# Nanobody swaps against a DUF1488 family protein

The target is a DUF1488 family protein from Rhodoplanes serenus.

Target sequence: MTASLRFPNRSRYYDPTGRAVGFWAYDQAMEAAFFVAEGILRRLQPGMSTDEPSVLQAFDVHRDRIQAAAVKAYARGGSGAHALSDDDF

Starting nanobody, numbered sequentially along the chain: QVQLVESGGGLVQAGGSLRLSCTASGRTFGIRNMAWFRQAPGKEREFLATVTWSVGSPYYMDSVKGRFTISRDKGKNTVYLQMDSLKPEDTAVYYCTAIVFDGRLSQYWGQGTQVTVSS

Co-folded model of the target and the binder:
Amino acid sequence: MTASLRFPNRSRYYDPTGRAVGFWAYDQAMEAAFFVAEGILRRLQPGMSTDEPSVLQAFDVHRDRIQAAAVKAYARGGSGAHALSDDDF
Amino acid sequence: QVQLVESGGGLVQAGGSLRLSCTASGRTFGIRNMAWFRQAPGKEREFLATVTWSVGSPYYMDSVKGRFTISRDKGKNTVYLQMDSLKPEDTAVYYCTAIVFDGRLSQYWGQGTQVTVSS
């Protein structure tokens, strides 16, 4: 039985140190933290600028794809926070 | 490696205010963000707010925007949640969490602090 992540809210935030957008999902056991790097977002949205509003907008436009990628990253296992990779898309 | 301790919970009347604190100790140099969640009896733990550590940018769930304020003090390794206009529906255990990078990303949780809002 594969883990079934849920995304009950649309919140996300920009991490300027990691240059990534952070967000959370729920499995039945606990919340899981995820990050999608700015570089991945730029590949999803060519022409994205480097400022925070543009990066967050790219996340918002591609939210469904990013959430599907988070399911793949979560299935790869591991503890702690999960960084998405290109292979998850 | 990182310990989180929440404080500031208690009993308050509807319409009142509380300020929660959560202090990180241990290997804290790599904190990326800290956040608050809550869990009411019989419900799933829900996200409330996060603050980025380097610049202090806050992000809120819509349900608490305008009533709750998250902030942080880097010098004290402490995140705060100022809760105003409290309602009985805000009754829950409030949990602090931190995302920390030290060669890899890790997530830590506090033990929680009870907030009870009476009518």
């Amino acid at each position: 039985m594969t883990a079934s992540l849920r995304f009950p809210n649309r919140s996300r935030y920009y991490d300027p140190t990691g240059r990534a957008v952070g967000f959370w999902a729920y499995d039945q056991a606990m919340e899981a933290a995820f990050f999608v790097a700015e570089g991945i977002l730029r590949r999803l949205q060519p022409g994205m600028s480097t400022d925070e509003p543009s990066v967050l907008q790219a996340f918002d436009v591609h939210r469904d794809r990013i959430q599907a990628a988070a399911v793949k990253a979560y299935a790869r296992g591991g503890s702690g926070a999960h960084a998405l990779s290109d292979d998850d898309f | 490696q990182v310990q989180l301790v929440e404080s500031g919970g208690g009993l308050v009347q509807a319409g009142g205010s509380l300020r929660l604190s959560c202090t990180a100790s241990g290997r804290t140099f790599g904190i990326r963000n800290m956040a608050w969640f809550r869990q009411a009896p019989g419900k799933e733990r829900e996200f409330l707010a996060t603050v980025t550590w380097s610049v202090g940018s806050p992000y809120y769930m819509d349900s608490v925007k305008g009533r709750f304020t998250i902030s942080r003090d880097k010098g004290k390794n402490t995140v705060y949640l100022q809760m105003d206009s409290l309602k009985p529906e805000d009754t829950a255990v409030y949990y602090c969490t931190a995302i920390v990078f030290d060669g890899r990303l890790s997530q830590y949780w506090g033990q929680g602090t009870q907030v009870t809002v009476s009518s």

Both the complexes and their binding outcomes are computed predictions, not measurements.

1. With T52F in CDR2, predicted affinity falls sharply. The original threonine rests against target P16. The phenylalanine candidate has no reliable pose, so its contacts cannot explain the drop. The starting design remains the template, the best design so far.

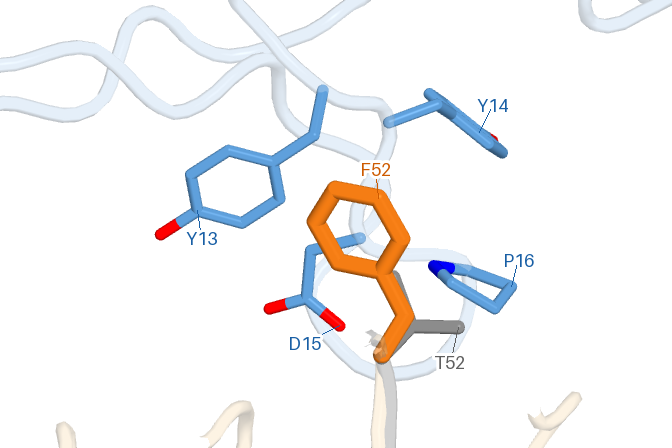
T52F overlaid on the template's pose near target Y13, Y14, D15 and P16, with the old side chain gray, the new one orange and target residues blue. These views use one predicted model apiece and draw its polar contacts as dashes; the text counts only contacts that most of the models share.

2. Combining R32A, T50Y and L105K is expected to reduce affinity greatly. In the template, R32 (CDR1) forms a salt bridge with target D15, T50 (CDR2) sits against target Y13 and W24, and L105 (CDR3) meets target F35 and A81. Losing the bridge or putting a charge on a nonpolar patch could be costly, but no dependable pose emerges.

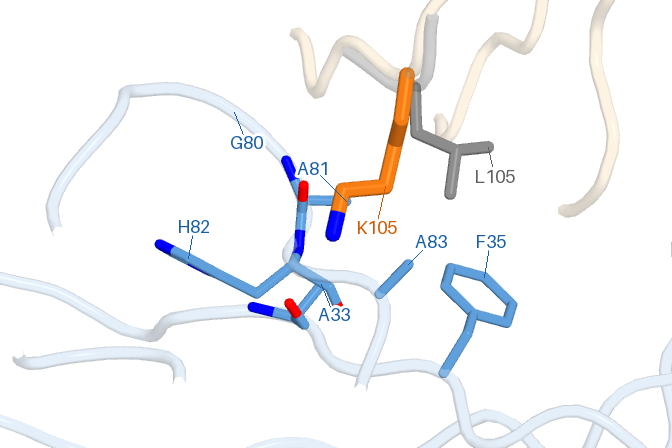
L105K overlaid on the template's pose near target F35 and A81.

3. Y59W in CDR2 underperforms in silico. The tyrosine lies against target Y13 and hydrogen-bonds to target E52 and the Y14 backbone. Tryptophan only contacts target S11, and binder N33 also loses its hydrogen bond to target Y13. The larger ring, lacking a hydroxyl, seems a poor fit for this partly polar site.

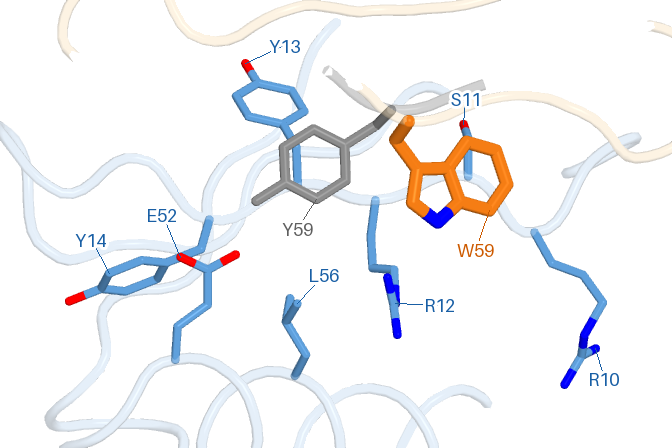
Y59W with target S11, Y13, Y14 and E52.

4. Predicted affinity rises with Q107L in CDR3. Glutamine merely grazes the target, whereas leucine settles against target W24 and G80. Binder I99 gains contact with target W24 and A33, although binder A35 and T50 lose W24. A nonpolar side chain probably suits this largely nonpolar patch better than an amide. This candidate becomes the template.

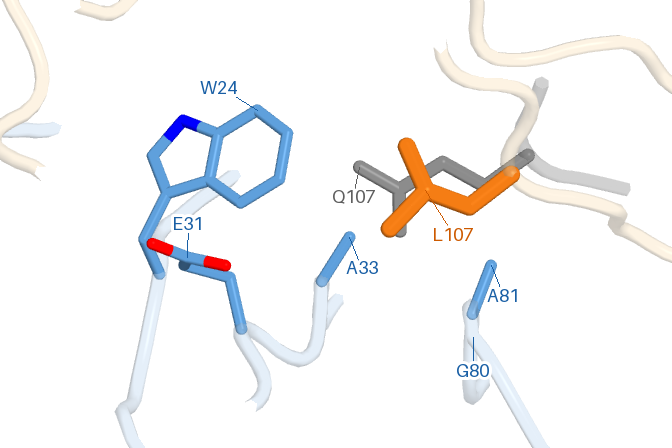
Q107L with target W24, A33 and G80.

5. R32Y brings a large decrease in predicted affinity. Tyrosine trades the salt bridge to target D15 for hydrogen bonds to D15 and the G18 backbone, and reaches target F35. Packing shifts elsewhere too: binder N33 loses packing with target Y13, and binder F37 with target E31. The new contacts look reasonable and do not readily explain the loss.

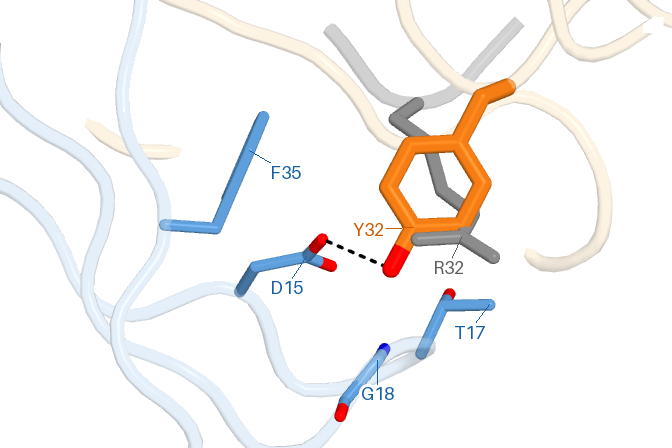
R32Y with target D15, T17, G18 and F35.

6. Together, R32Y, V55A and S106T underperform badly in silico. Besides removing the salt bridge, they shorten CDR2's V55, which leans on target P16, and alter CDR3's S106, which only brushes target A81. Without a trustworthy pose, the cause stays open.

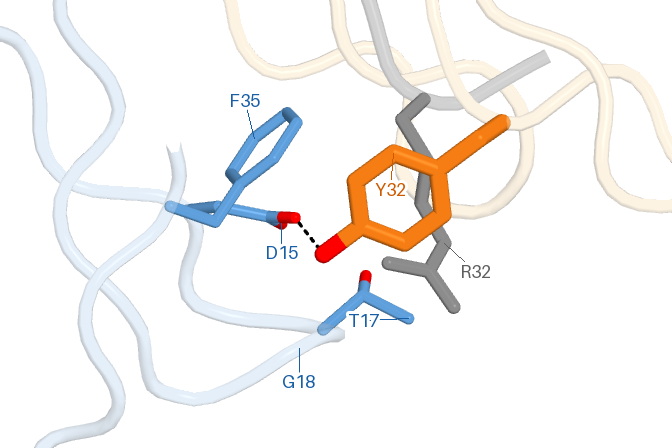
R32Y with target D15, T17, G18 and F35.

7. T52F, now on the L107 template, lowers predicted affinity. Threonine touches only target P16, while phenylalanine spreads across target Y13 through P16. However, binder N33 loses both its hydrogen bond and its packing with target Y13. In this setting, the ring may gain contacts at its neighbor's expense.

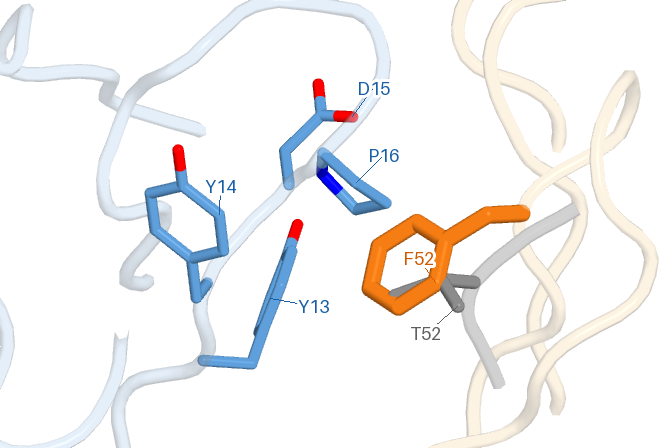
T52F with target Y13, Y14, D15 and P16.

8. Predicted affinity falls steeply with S54L, Y59H and L107V. In CDR2, leucine gives up serine's hydrogen bond to target T17, and histidine keeps contact with target Y13 but neither of tyrosine's hydrogen bonds. V107 touches target G80 and A81 but no longer W24. Any of these losses could contribute.

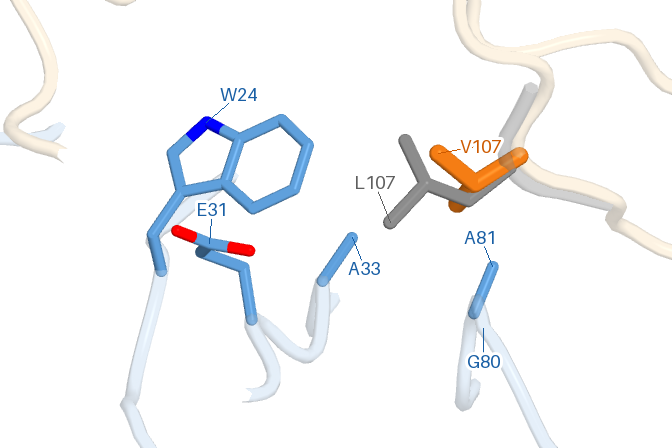
L107V with target W24, G80 and A81.

9. S54G, T97G and S106D are expected to reduce affinity substantially. The hydrogen bond to target T17 disappears, CDR3's position 97 loses its faint touch on target W24, and D106 only skims target S79 and A81. Two new glycines may loosen the loops, though their effect is not isolated.

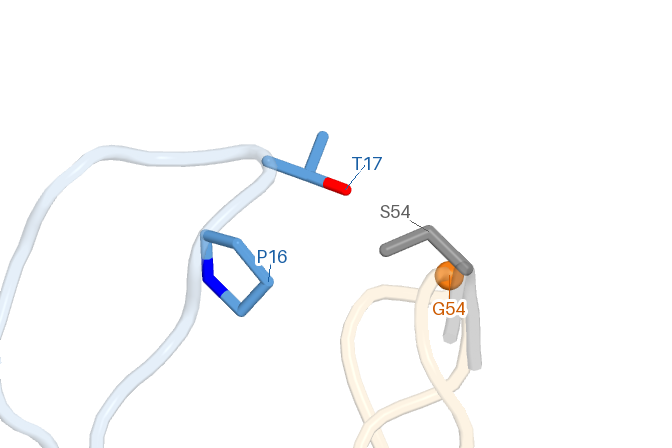
S54G with target P16 and T17.

10. The candidate carrying T50F, T52W and L107N underperforms by a wide margin in silico. Large rings replace the threonines beside target Y13 and P16, and an amide replaces the leucine on target W24. Crowding and lost nonpolar contact are plausible, but the pose is too uncertain to tell.

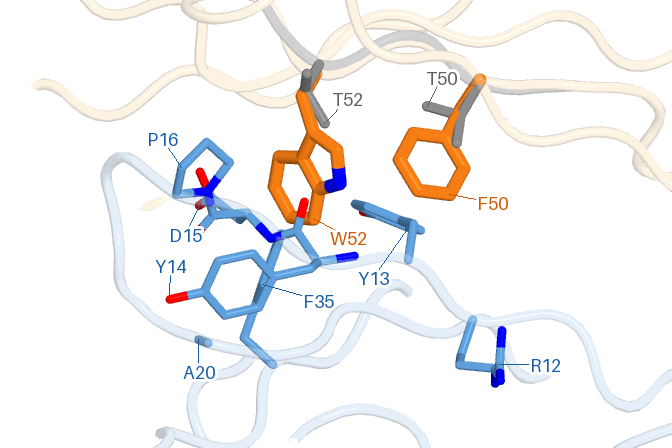
T52W and T50F overlaid on the template's pose near target Y13, D15 and P16.

11. Predicted affinity decreases with N33L in CDR1. Leucine stays against target Y13 and adds target F35, but cannot make asparagine's hydrogen bond to Y13. On this template, the extra packing apparently does not repay that loss.

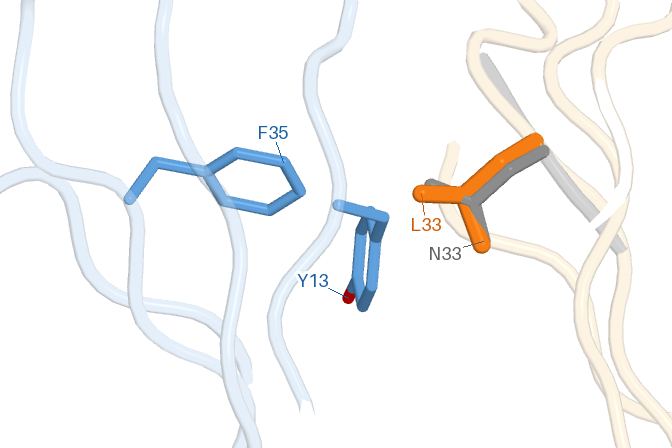
N33L with target Y13 and F35.

12. With R32P, Y59F and I99L, predicted affinity falls heavily. The swaps remove the charge facing target D15, strip the hydroxyl from position 59, and reshape the CDR3 side chain that meets target W24, A33 and F35. Proline also restricts the backbone. No credible pose is available to separate these effects.

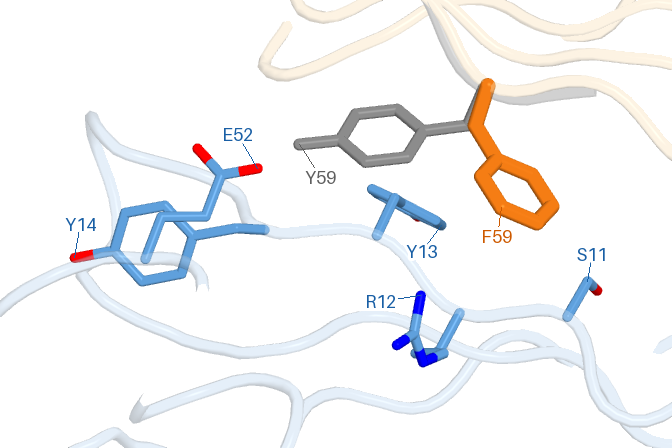
Y59F overlaid on the template's pose near target Y13, Y14 and E52.

13. R32Y, T52F and V55I together outperform the template in silico. In place of the salt bridge, Y32 hydrogen-bonds to target D15 and the G18 backbone and lies against D15, T17 and F35. F52 extends from target P16 to Y13 and D15, while I55 keeps valine's contact with P16. Binder N33 retains its hydrogen bond to target Y13, though binder S54 loses its bond to target T17. R32Y and T52F each lowered predicted affinity alone, so the swaps may support one another around this target loop. V55I is never tried alone, and no single swap can take the credit. All three carry into the new template.

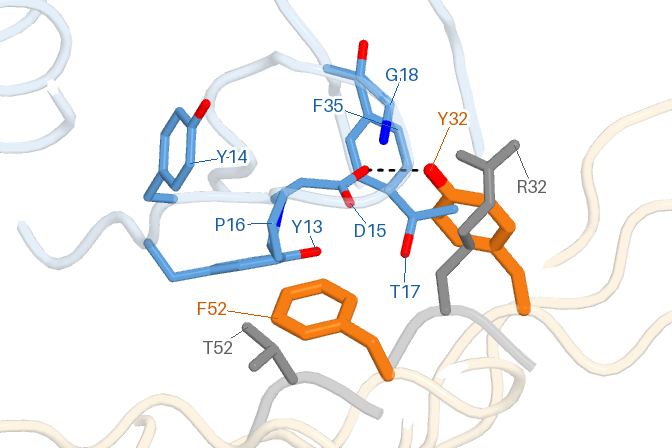
R32Y and T52F with target Y13, D15, P16, T17, G18 and F35.

14. N33L, R104T and S106G leave predicted affinity about level. L33 again exchanges the hydrogen bond to target Y13 for packing on Y13 and F35. In CDR3, T104 drops a marginal contact with target S79, and G106 loses the hydrogen bond serine now makes to it. The cost of N33L thus seems to depend on its surroundings. The template stays.

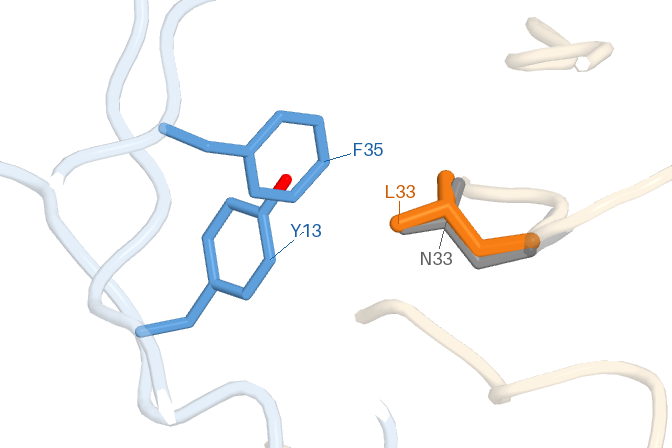
N33L with target Y13 and F35.

15. Predicted affinity decreases markedly with F52G, I55L and L105Q. Glycine abandons the ring's contacts with target Y13, D15 and P16, and L55 slips off P16. Q105 exchanges leucine's packing on target A81 and H82 and its backbone bond to S79 for contact with F35 and a backbone bond to A81. Uncovering P16 is a likely contributor, though not an isolated one.

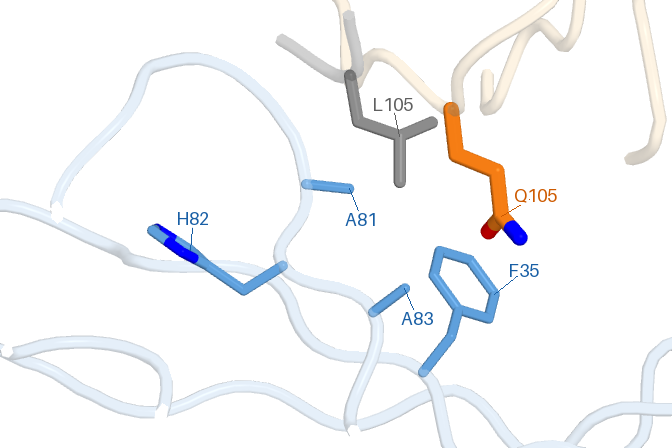
L105Q with target F35, A81 and H82.

16. S106G alone makes little difference to predicted affinity. Serine's hydrogen bond to target S79 is lost, as is the salt bridge from binder R45 to target E31. Neither appears essential here, and the template is kept.

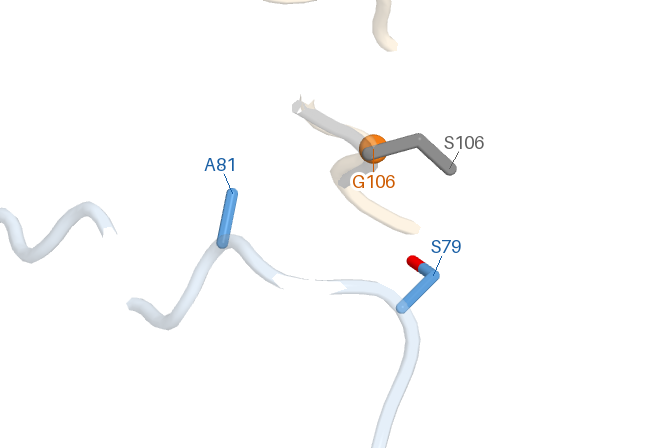
S106G with target S79 and A81.

17. L105I, S106G and L107T are expected to reduce affinity. I105 keeps target A81 but loses H82. T107 still touches target G80 and hydrogen-bonds to its backbone, but loses target A32. All three positions give up their hydrogen bonds to target S79. Since S106G alone is neutral, replacing one or both leucines probably accounts for the decline.

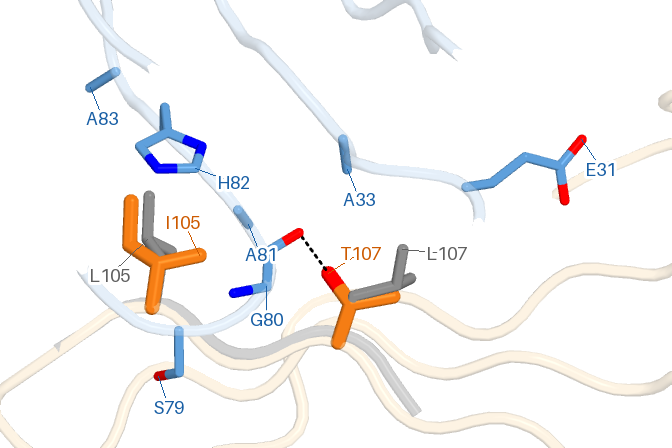
L107T and L105I with target S79, G80, A81 and H82.

18. Predicted affinity is essentially unchanged by F101Y in CDR3. Neither ring makes lasting contact with the target, so the added hydroxyl has no evident partner there. The swap is not carried forward.

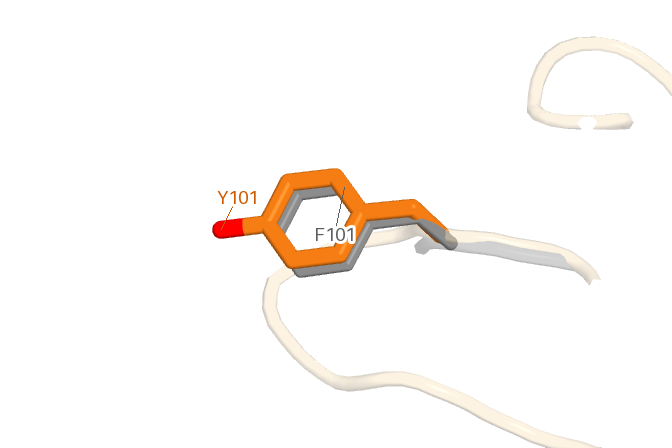
F101Y, with no target residue close enough to draw.

The best design is candidate 13, which carries R32Y, T52F, V55I and Q107L. It far outperforms the starting nanobody in silico, with moderate confidence in the modeled interface.

Final sequence: QVQLVESGGGLVQAGGSLRLSCTASGRTFGIYNMAWFRQAPGKEREFLATVFWSIGSPYYMDSVKGRFTISRDKGKNTVYLQMDSLKPEDTAVYYCTAIVFDGRLSLYWGQGTQVTVSS

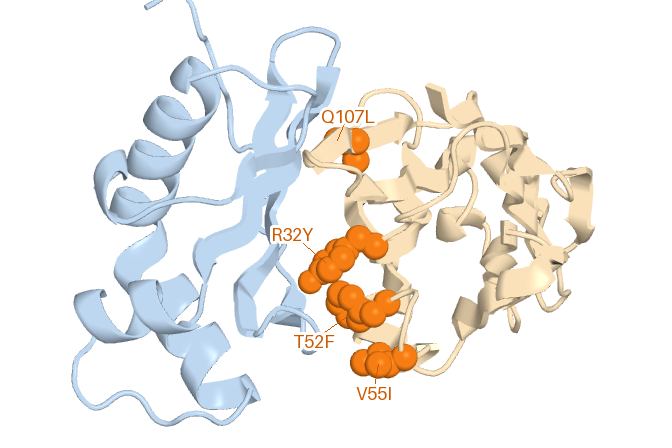
The final complex, with the target pale blue, the binder pale orange and side chains that differ from the start as orange spheres.

The predictions favor covering target Y13 through G18 with a matched set of binder side chains: tyrosine at 32 for hydrogen bonds and packing, phenylalanine at 52 across Y13, D15 and P16, and isoleucine at 55 on P16. The benefit appears with the set, while either ring alone is unfavorable. Nearby, tyrosine is preferred to tryptophan at binder 59, and asparagine at 33 supplies a hydrogen bond to target Y13.

In CDR3, the models favor nonpolar side chains: I99 against target A33 and F35, and leucines at 105 and 107 along target S79 through H82. Leucine at 107 is the only swap with a predicted gain on its own. The unchanged framework also carries the interface, with binder F37 and F47 on target W24, E44 paired with target R6, and R45 and W109 at target E31.

Binder positions 101 and 106 tolerate tyrosine and glycine, respectively. The predictions discourage combinations that strip the packing from target P16, enlarge binder 50 and 52 together, or put polar side chains in place of the leucines at 105 and 107, although those warnings all come from candidates with several swaps.